Scientist: The target is a DUF7674 domain-containing protein from Pedobacter.

Target sequence: MSDEDFFEDLIKSFPILKTDIEEEDRYMIYMRMEVFAGYTNKLIEENKIPEITKCFDFLESKIDLMSDTLKNALNVSYCEALLLGKNANIMAPIVRIMPTKLSIIYAEYEQYYEDICKRHLDSGQ

Starting nanobody: QVKLQESGGGLVQPGESLTLSCAVSVRLLYILLMGWYRQAPGKQREMVASILVTGSADYLDSVKGRFTVSRDNTKNTVKLQMNSLKPEDTAIYYCNALFSRRGDPSSYWGQGTQVTVSS

The two are predicted to dock like this:
Amino acid sequence: MSDEDFFEDLIKSFPILKTDIEEEDRYMIYMRMEVFAGYTNKLIEENKIPEITKCFDFLESKIDLMSDTLKNALNVSYCEALLLGKNANIMAPIVRIMPTKLSIIYAEYEQYYEDICKRHLDSGQ
Amino acid sequence: QVKLQESGGGLVQPGESLTLSCAVSVRLLYILLMGWYRQAPGKQREMVASILVTGSADYLDSVKGRFTVSRDNTKNTVKLQMNSLKPEDTAIYYCNALFSRRGDPSSYWGQGTQVTVSS
Repeated sequence: MSDEDFFEDLIKSFPILKTDIEEEDRYMIYMRMEVFAGYTNKLIEENKIPEITKCFDFLESKIDLMSDTLKNALNVSYCEALLLGKNANIMAPIVRIMPTKLSIIYAEYEQYYEDICKRHLDSGQ
Repeated sequence: QVKLQESGGGLVQPGESLTLSCAVSVRLLYILLMGWYRQAPGKQREMVASILVTGSADYLDSVKGRFTVSRDNTKNTVKLQMNSLKPEDTAIYYCNALFSRRGDPSSYWGQGTQVTVSS
């Protein structure tokens, strides 16, 4: 699936995102994914569980079809915004509703940052 | 671009309390970890307290139960509540913050604030 096809499918599933996605140039894959991450974070802040589940299920259905660029954006744009963003302290119950492939990707990215924090604290001592 | 500003240091008597604050000014970066370090004259800098973006905190053994670190993710501030202060807590206290964007971490130090506990 092309990157453009992915964002077309995203807009079909989440029409509210059409304007914000299309304001970003079609080659700005990371910025477009950040728009979706921001939407998901708003839903998390509002505790809208069915809508959060829809976001995660959409991603789960596409993971095996993603380009290398989209897979990287899933990590550094989407997972990062959830892991390190304004909802970081309430993510534990939210991670539990992630489908299998997404939860593994999120957990691996979480481990990446845990290792970075450990090295930083060890070097600063 | 990135600014760390410590405040709240001063001169106190043994047994008194102080609150240190670190205000962080950043754009388009996540704050992954914030920490308080201290350095007394002639000694190595040591980590006093750290706090993750999740709110999980860790402490130097000698300050556990006396010091409490907290952070406000919406205001990008970290505070160190220091109770039951002792002369051996006398040091320059530094704020350190570890940032990241798109998997690329970097860290910065404040300029420090003096804490003096009279003997």

All structures and binding effects here are computed, not measured in a laboratory.

Numbering each chain sequentially, what does L32->F/L33->I/R101->K/R102->Y in the binder do to binding? The leucines lie against target L84, Y113, C117 and L121. R101 grazes target E34, while R102 forms a salt bridge with it.

Colleague: Predicted binding becomes much weaker. No reliable pose emerges, so contacts cannot tell us which substitution is responsible.

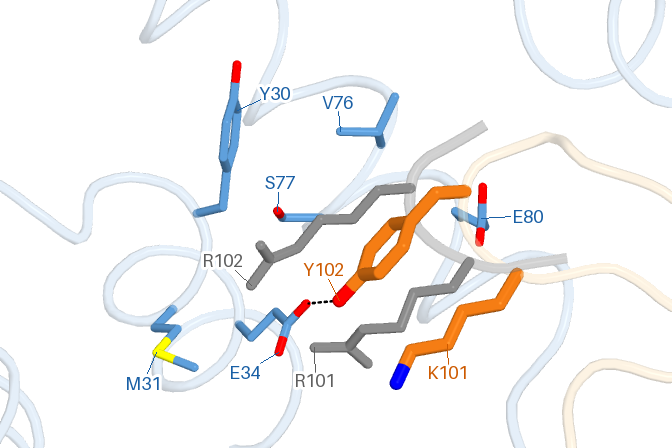
R102->Y and R101->K near target E34, V76 and E80, with old side chains gray, new ones orange and target residues blue. Dashes in these pictures mark polar contacts in a single prediction; the discussion ignores those that don't recur across predictions.

Scientist: Verdict on Y30->Q/S50->E/L98->S/R102->T? Binder Y30 covers target E80, A81, L84 and G85. S50 skims target L121, L98 meets C117 and H120, and R102 pairs with E34.

Colleague: Strongly detrimental, by prediction, with no dependable placement. Three contacting side chains shrink, which may leave too little surface buried.

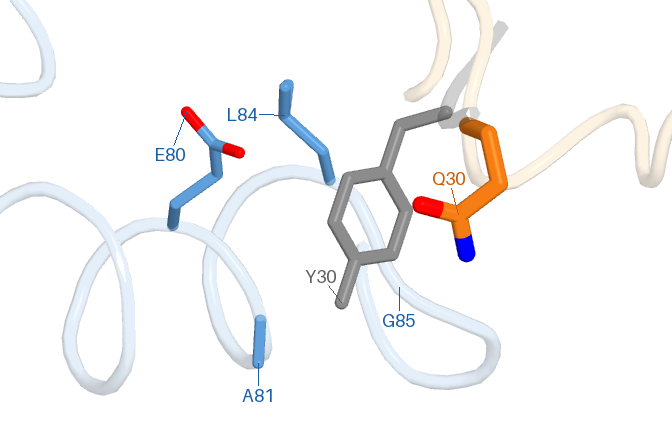
Y30->Q, overlaid on the earlier pose, beside target E80, A81, L84 and G85.

Scientist: Does Y30->T/S50->L/N96->H/S100->K bring stronger binding than the running best? Besides binder Y30 and S50, it replaces N96 and S100, which hydrogen-bond to target H120 and Y113 respectively.

Colleague: No, modelled binding weakens sharply. The complex is too uncertain to reveal a cause.

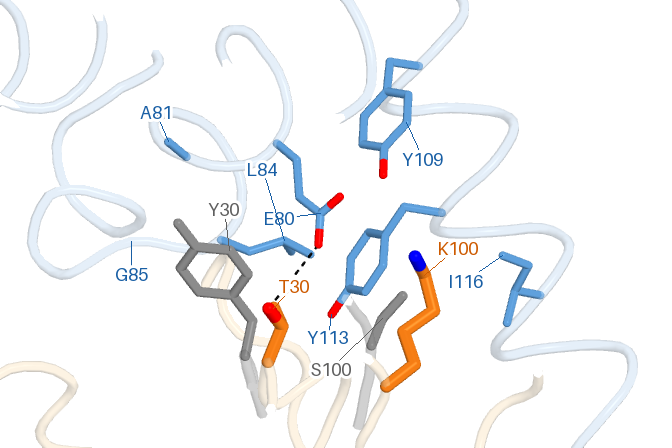
Y30->T and S100->K with target E80, L84, Y113 and I116.

Scientist: Is the binder improved by L32->R/S50->R/R102->S/S107->R? L32 rests on target L84, Y113 and C117, R102 pairs with E34, and the serines brush L121 and H120.

Colleague: It appears not; predicted binding worsens greatly, and no pose is convincing. Three new arginines may be hard to accommodate along this largely hydrophobic surface.

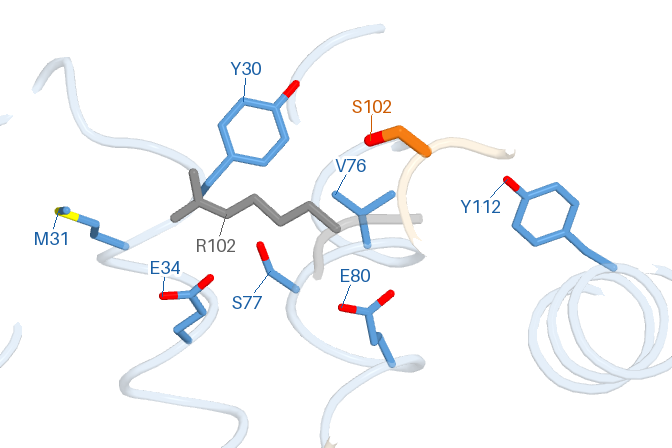
R102->S, overlaid on the earlier pose, among target Y30, E34, V76 and E80.

Scientist: Rate L32->G/D58->T/S100->I/R102->W. L32 and S100 both touch target Y113, and D58 has no stable partner. R102 lies against target Y30 and V76 while pairing with E34.

Colleague: Beneficial, the predictions suggest, so this mutant becomes the running best. In CDR3, W102 spreads over target Y30, M31, E34 and S77, hydrogen-bonds to E34 and keeps the backbone bond to E80. I100 nestles against target L84, Y113 and I116. Binder G32 and V53 gain backbone bonds to target Y113, while G103 loses those to Y109 and Y113. Extra hydrophobic burial probably helps, though no substitution can take sole credit.

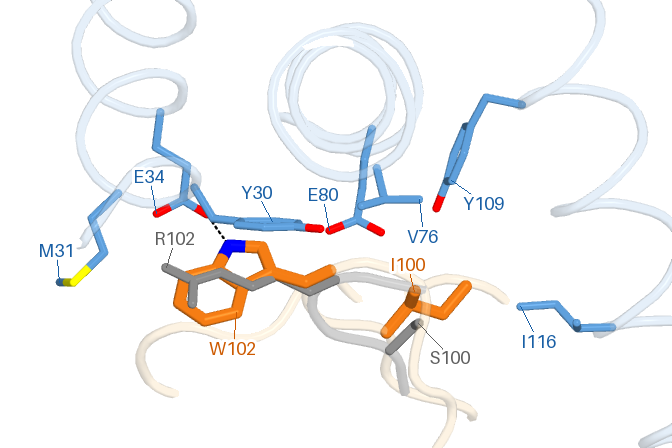
R102->W and S100->I with target Y30, M31, E34, E80 and I116.

Scientist: Quick check on Y30->H/L52->M/F99->L/S107->D: gain, loss, or wash? Binder Y30 still covers the target's E80 to G85 patch. L52 touches target Y113 and C117, S107 grazes H120, and F99 has no lasting contact.

Colleague: A large predicted loss. H30 hydrogen-bonds to target E80 but no longer reaches G85, while the other three change no contacts. The smaller, more polar ring may cover the patch less well, but that hardly explains the size of the drop.

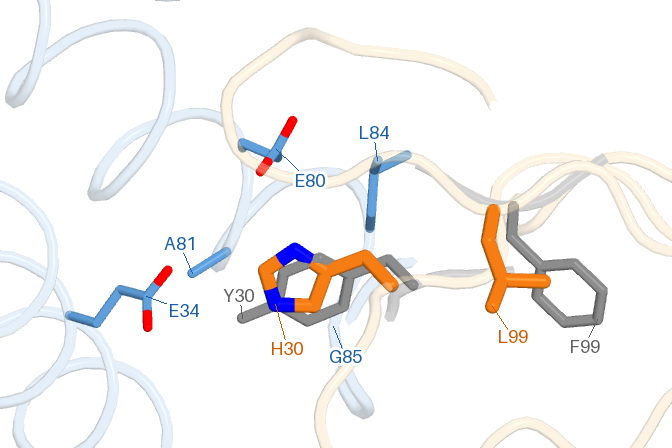
Y30->H and F99->L with target E34, E80, L84 and G85.

Scientist: What consequence does Y30->F/L52->K/R101->K/G103->N have? Binder Y30 and L52 sit as before, R101 now pairs with target E34, and G103 makes backbone bonds to E80 and Y112.

Colleague: Computed binding becomes far weaker. F30 and K101 preserve their contacts. K52 gives up target C117 for a salt bridge with E114, and N103 presses against V76 and Y112. Lost hydrophobic contact or crowding where glycine sat could outweigh the new charge pair.

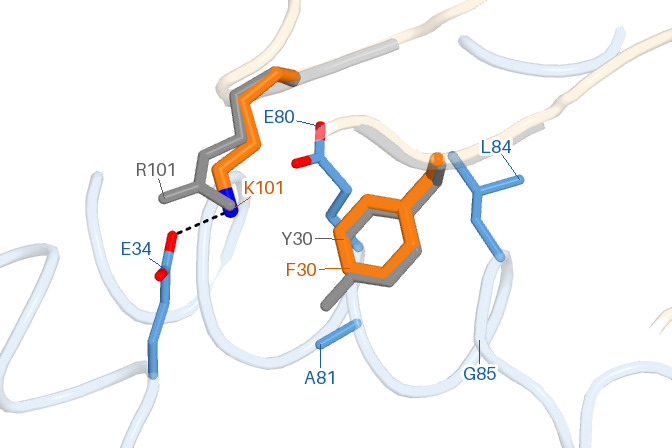
Y30->F and R101->K with target E34, E80, A81 and L84.

Scientist: Verdict on L33->N/L98->F/R101->S/W102->K? The leucines cover target C117, H120 and L121, R101 pairs with E34, and W102 lies across target Y30 and M31.

Colleague: Highly detrimental in the model. The binder shifts, pulling its Y30 off target E80, A81 and L84. K102 pairs with target E34 but lacks the ring's packing, and S101 bonds to E80 instead of E34. N33 loses target L121, although F98 reaches it. Losing both aromatic footholds is a plausible cause.

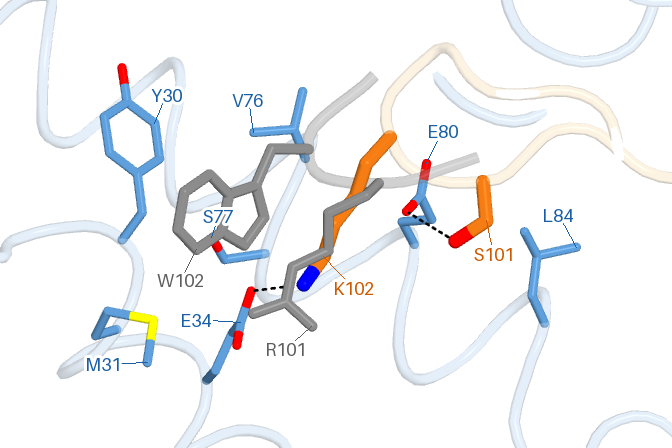
W102->K and R101->S near target Y30, M31, E34 and E80.

Scientist: Does Y30->S/I100->V/P105->Q/S107->T bind more strongly than the running best? Binder Y30 and I100 share target L84, P105 skims Y112 and I116, and S107 skims H120.

Colleague: No, binding is expected to weaken severely, and the binder finds no trustworthy position. Trimming two side chains around target L84 may remove needed support.

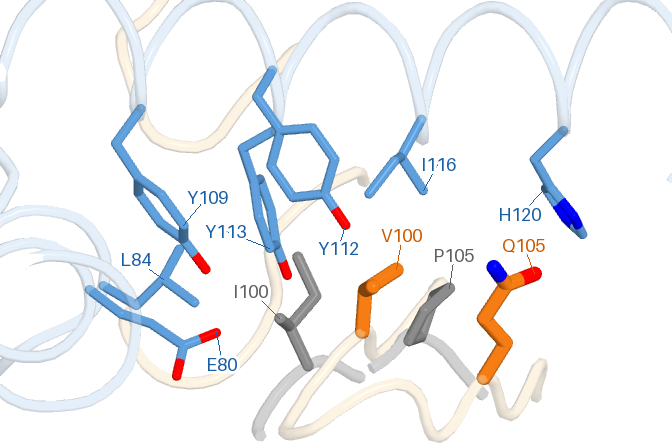
I100->V and P105->Q with target L84, Y112, Y113 and I116.

Scientist: Is the binder improved by G32->M/V53->I/I100->M/W102->K? G32 and V53 make backbone bonds to target Y113, I100 meets L84, Y113 and I116, and W102 covers target Y30 and M31.

Colleague: Apparently not; predicted binding worsens. M32 adds packing around target Y113, I53 trades L84 for A88, and M100 turns toward E80 and Y112. K102 reaches target V76 but leaves Y30, M31 and E34, and binder R101 loses its salt bridge. Those losses probably outweigh the added packing.

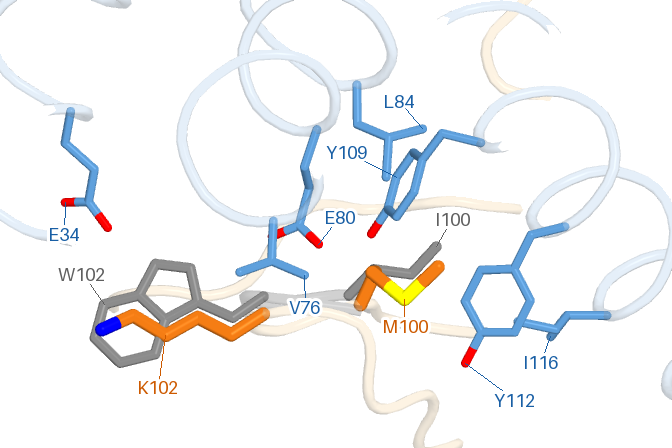
W102->K and I100->M with target E34, V76, E80, L84 and Y112.

Scientist: Rate V53->L/N96->Q/L98->E/S107->E. V53 touches target L84 and Y113. The other three surround target H120, with L98 also against C117.

Colleague: Very harmful, by prediction. With the pose unresolved, it is only a guess that a charge replacing L98 is costly to bury.

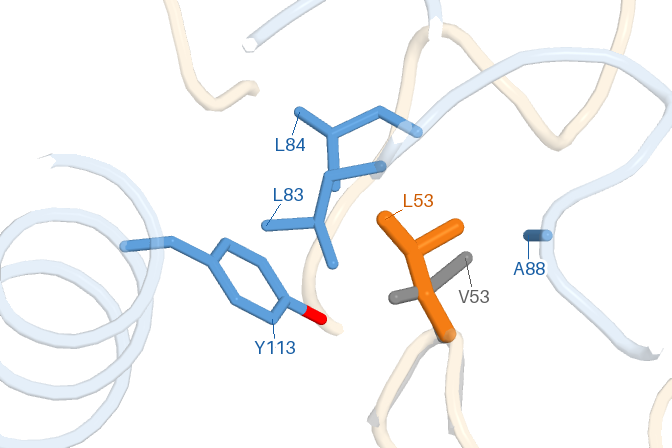
V53->L, overlaid on the earlier pose, with target L83, L84, A88 and Y113.

Scientist: Quick check on L28->G/L52->M/F99->L/S107->E: gain, loss, or wash? L28 and F99 have no stable partners, L52 in CDR2 meets target Y113 and C117, and S107 brushes H120.

Colleague: A predicted gain, making this mutant the running best. M52 extends to target E114, and E107 rests against H120 and hydrogen-bonds to it. Binder L33 also reaches H120, while L98 loses target C117 and I100 loses I116. A firmer hold on the histidine may help, since glutamate reaches farther than serine or aspartate. M52 and L99 also appear in an earlier losing mutant, so they guarantee nothing.

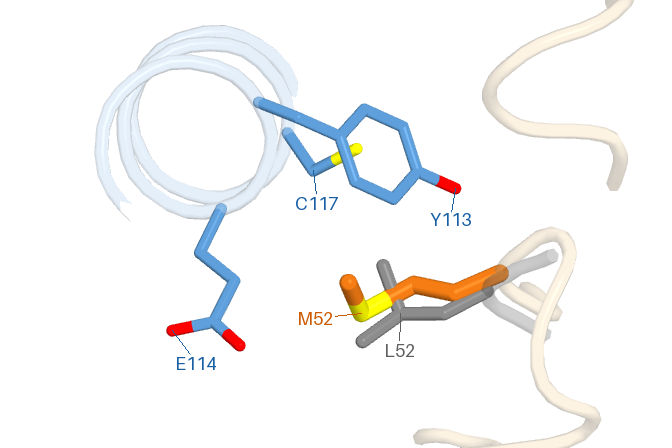
L52->M with target Y113, E114 and C117.

Scientist: What does Y30->D/L33->Q/R101->L/G103->A do to binding? Binder Y30 and G103 both contact target E80, L33 covers C117, H120 and L121, and R101 pairs with E34.

Colleague: Modelled binding becomes far weaker. D30 puts a negative charge beside target E80 and keeps only the L84 packing. L101 cannot form the salt bridge, Q33 loses target H120, and A103 touches V76 and Y112. Repulsion and lost coverage are likely contributors.

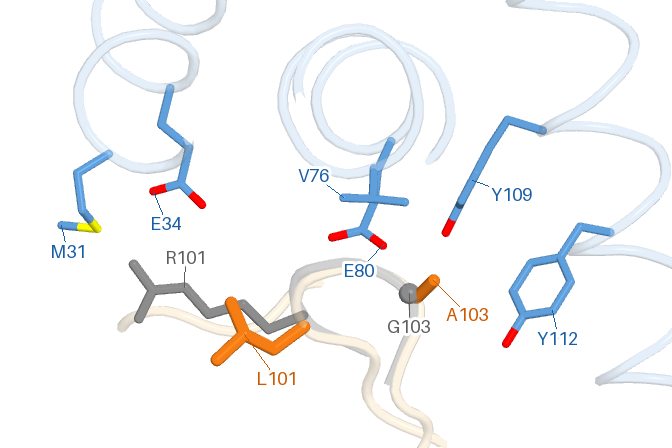
G103->A and R101->L with target E34, V76, E80 and Y112.

Scientist: Verdict on Y30->D/M52->E/N96->T/R101->E? Binder Y30 and R101 sit as before, M52 spans target Y113, E114 and C117, and N96 hydrogen-bonds to H120.

Colleague: Severely detrimental, as computed. D30 again approaches target E80, E52 disengages, and T96 and E101 lose the bonds to H120 and E34. Binder G32 and V53 also lose their backbone bonds to target Y113, though L33 gains one. Three new acids near target glutamates probably cause repulsion.

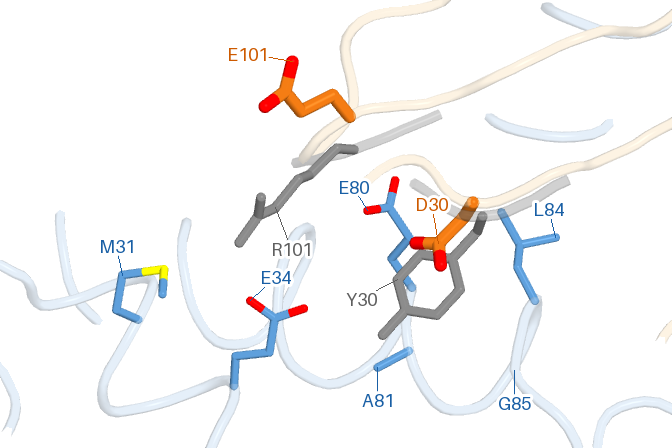
Y30->D and R101->E with target E34, E80, A81 and L84.

Scientist: Does Y30->W/L33->N/L98->V/I100->F bring stronger binding? Binder Y30 and I100 flank target L84, while L33 and L98 share H120.

Colleague: No, predicted binding weakens. W30 and V98 keep their contacts, and F100 adds target I116. However, N33 loses target H120 and L121, and W102 no longer lies against E34. Placing a polar side chain at 33 may cost more than the larger rings return.

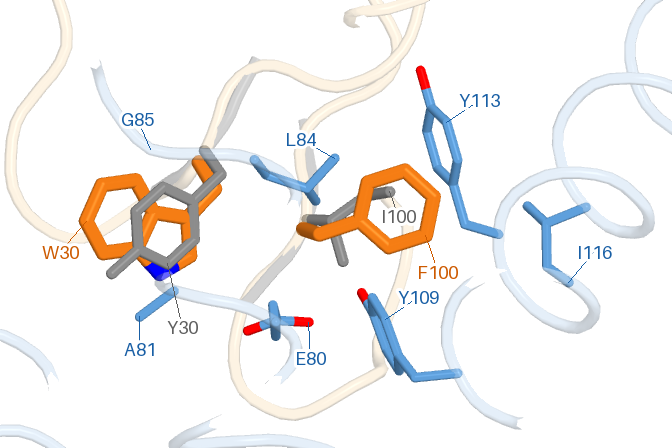
Y30->W and I100->F with target E80, L84, Y113 and I116.

Scientist: Is the binder improved by Y30->I/G32->P/L33->H/R101->E? In CDR1, Y30 covers target L84, G32 bonds to Y113, and L33 meets C117, H120 and L121. R101 pairs with target E34.

Colleague: It appears not; computed binding is much worse, with no credible pose. Proline might distort the loop, and E101 might repel target E34.

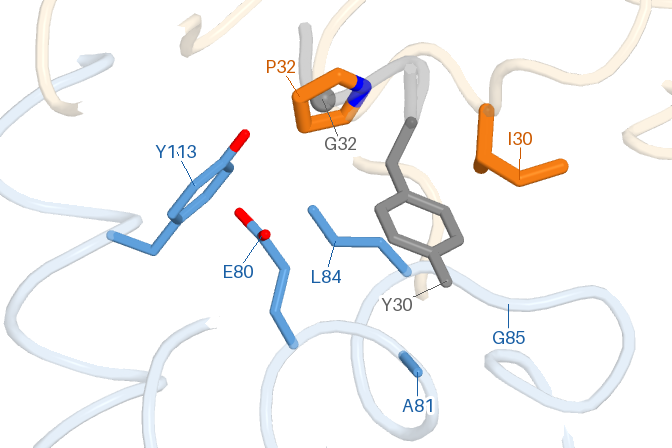
Y30->I and G32->P with target E80, L84, G85 and Y113.

Scientist: Rate N96->S/L98->Y/W102->R/G103->K. N96 and L98 contact target H120, W102 covers target Y30, M31 and E34, and G103 bonds to E80 and Y112.

Colleague: Harmful, the predictions suggest. Y98 adds target I116, and K103 hydrogen-bonds to N75 while touching V76, Y109 and Y112. R102 forms a salt bridge with target E34 but misses M31, and S96 loses H120. The new contacts apparently do not repay the lost ring and hydrogen bond.

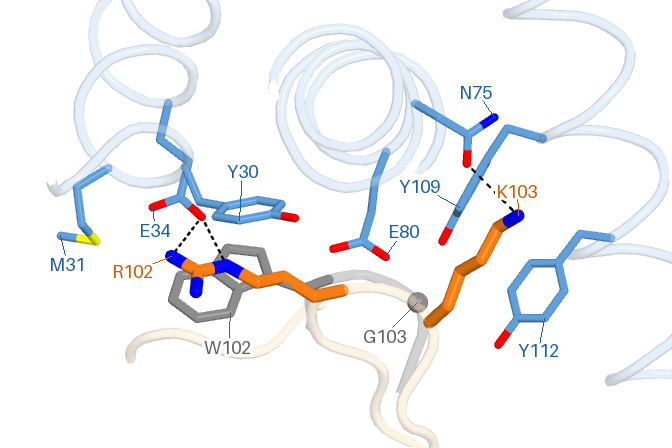
W102->R and G103->K with target Y30, M31, E34, N75 and Y112.

Scientist: Which design is best overall?

Colleague: The one carrying L32->G/D58->T/S100->I/R102->W plus L28->G/L52->M/F99->L/S107->E. It is predicted to bind far better than the start, with a confidently modelled interface.

Final sequence: QVKLQESGGGLVQPGESLTLSCAVSVRGLYIGLMGWYRQAPGKQREMVASIMVTGSATYLDSVKGRFTVSRDNTKNTVKLQMNSLKPEDTAIYYCNALLIRWGDPSEYWGQGTQVTVSS

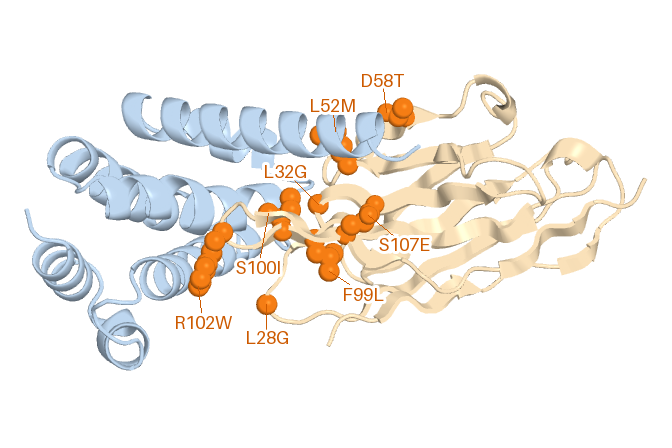
The final complex, with the target pale blue, the binder pale orange and side chains differing from the start as orange spheres.

Scientist: What does this target want from a binder?

Colleague: The predictions favor hydrophobic coverage of its helices, secured by a few polar bonds, although grouped substitutions leave each preference an inference. They favor tryptophan at binder 102 against target Y30, M31 and E34, and tyrosine at binder 30 over the E80 to G85 patch. Nonpolar L33, M52, V53, L98 and I100 on the binder cover target L84 and the helix face from Y113 to L121.

Binder R101 pairs with target E34, N96 and E107 hydrogen-bond to target H120, and glycines at binder 32 and 103 supply backbone bonds. The predictions disfavor acids facing target E34, E80 or E114, small or polar replacements at binder 30 and 33, and trading the tryptophan for a positive charge, even when that makes a salt bridge.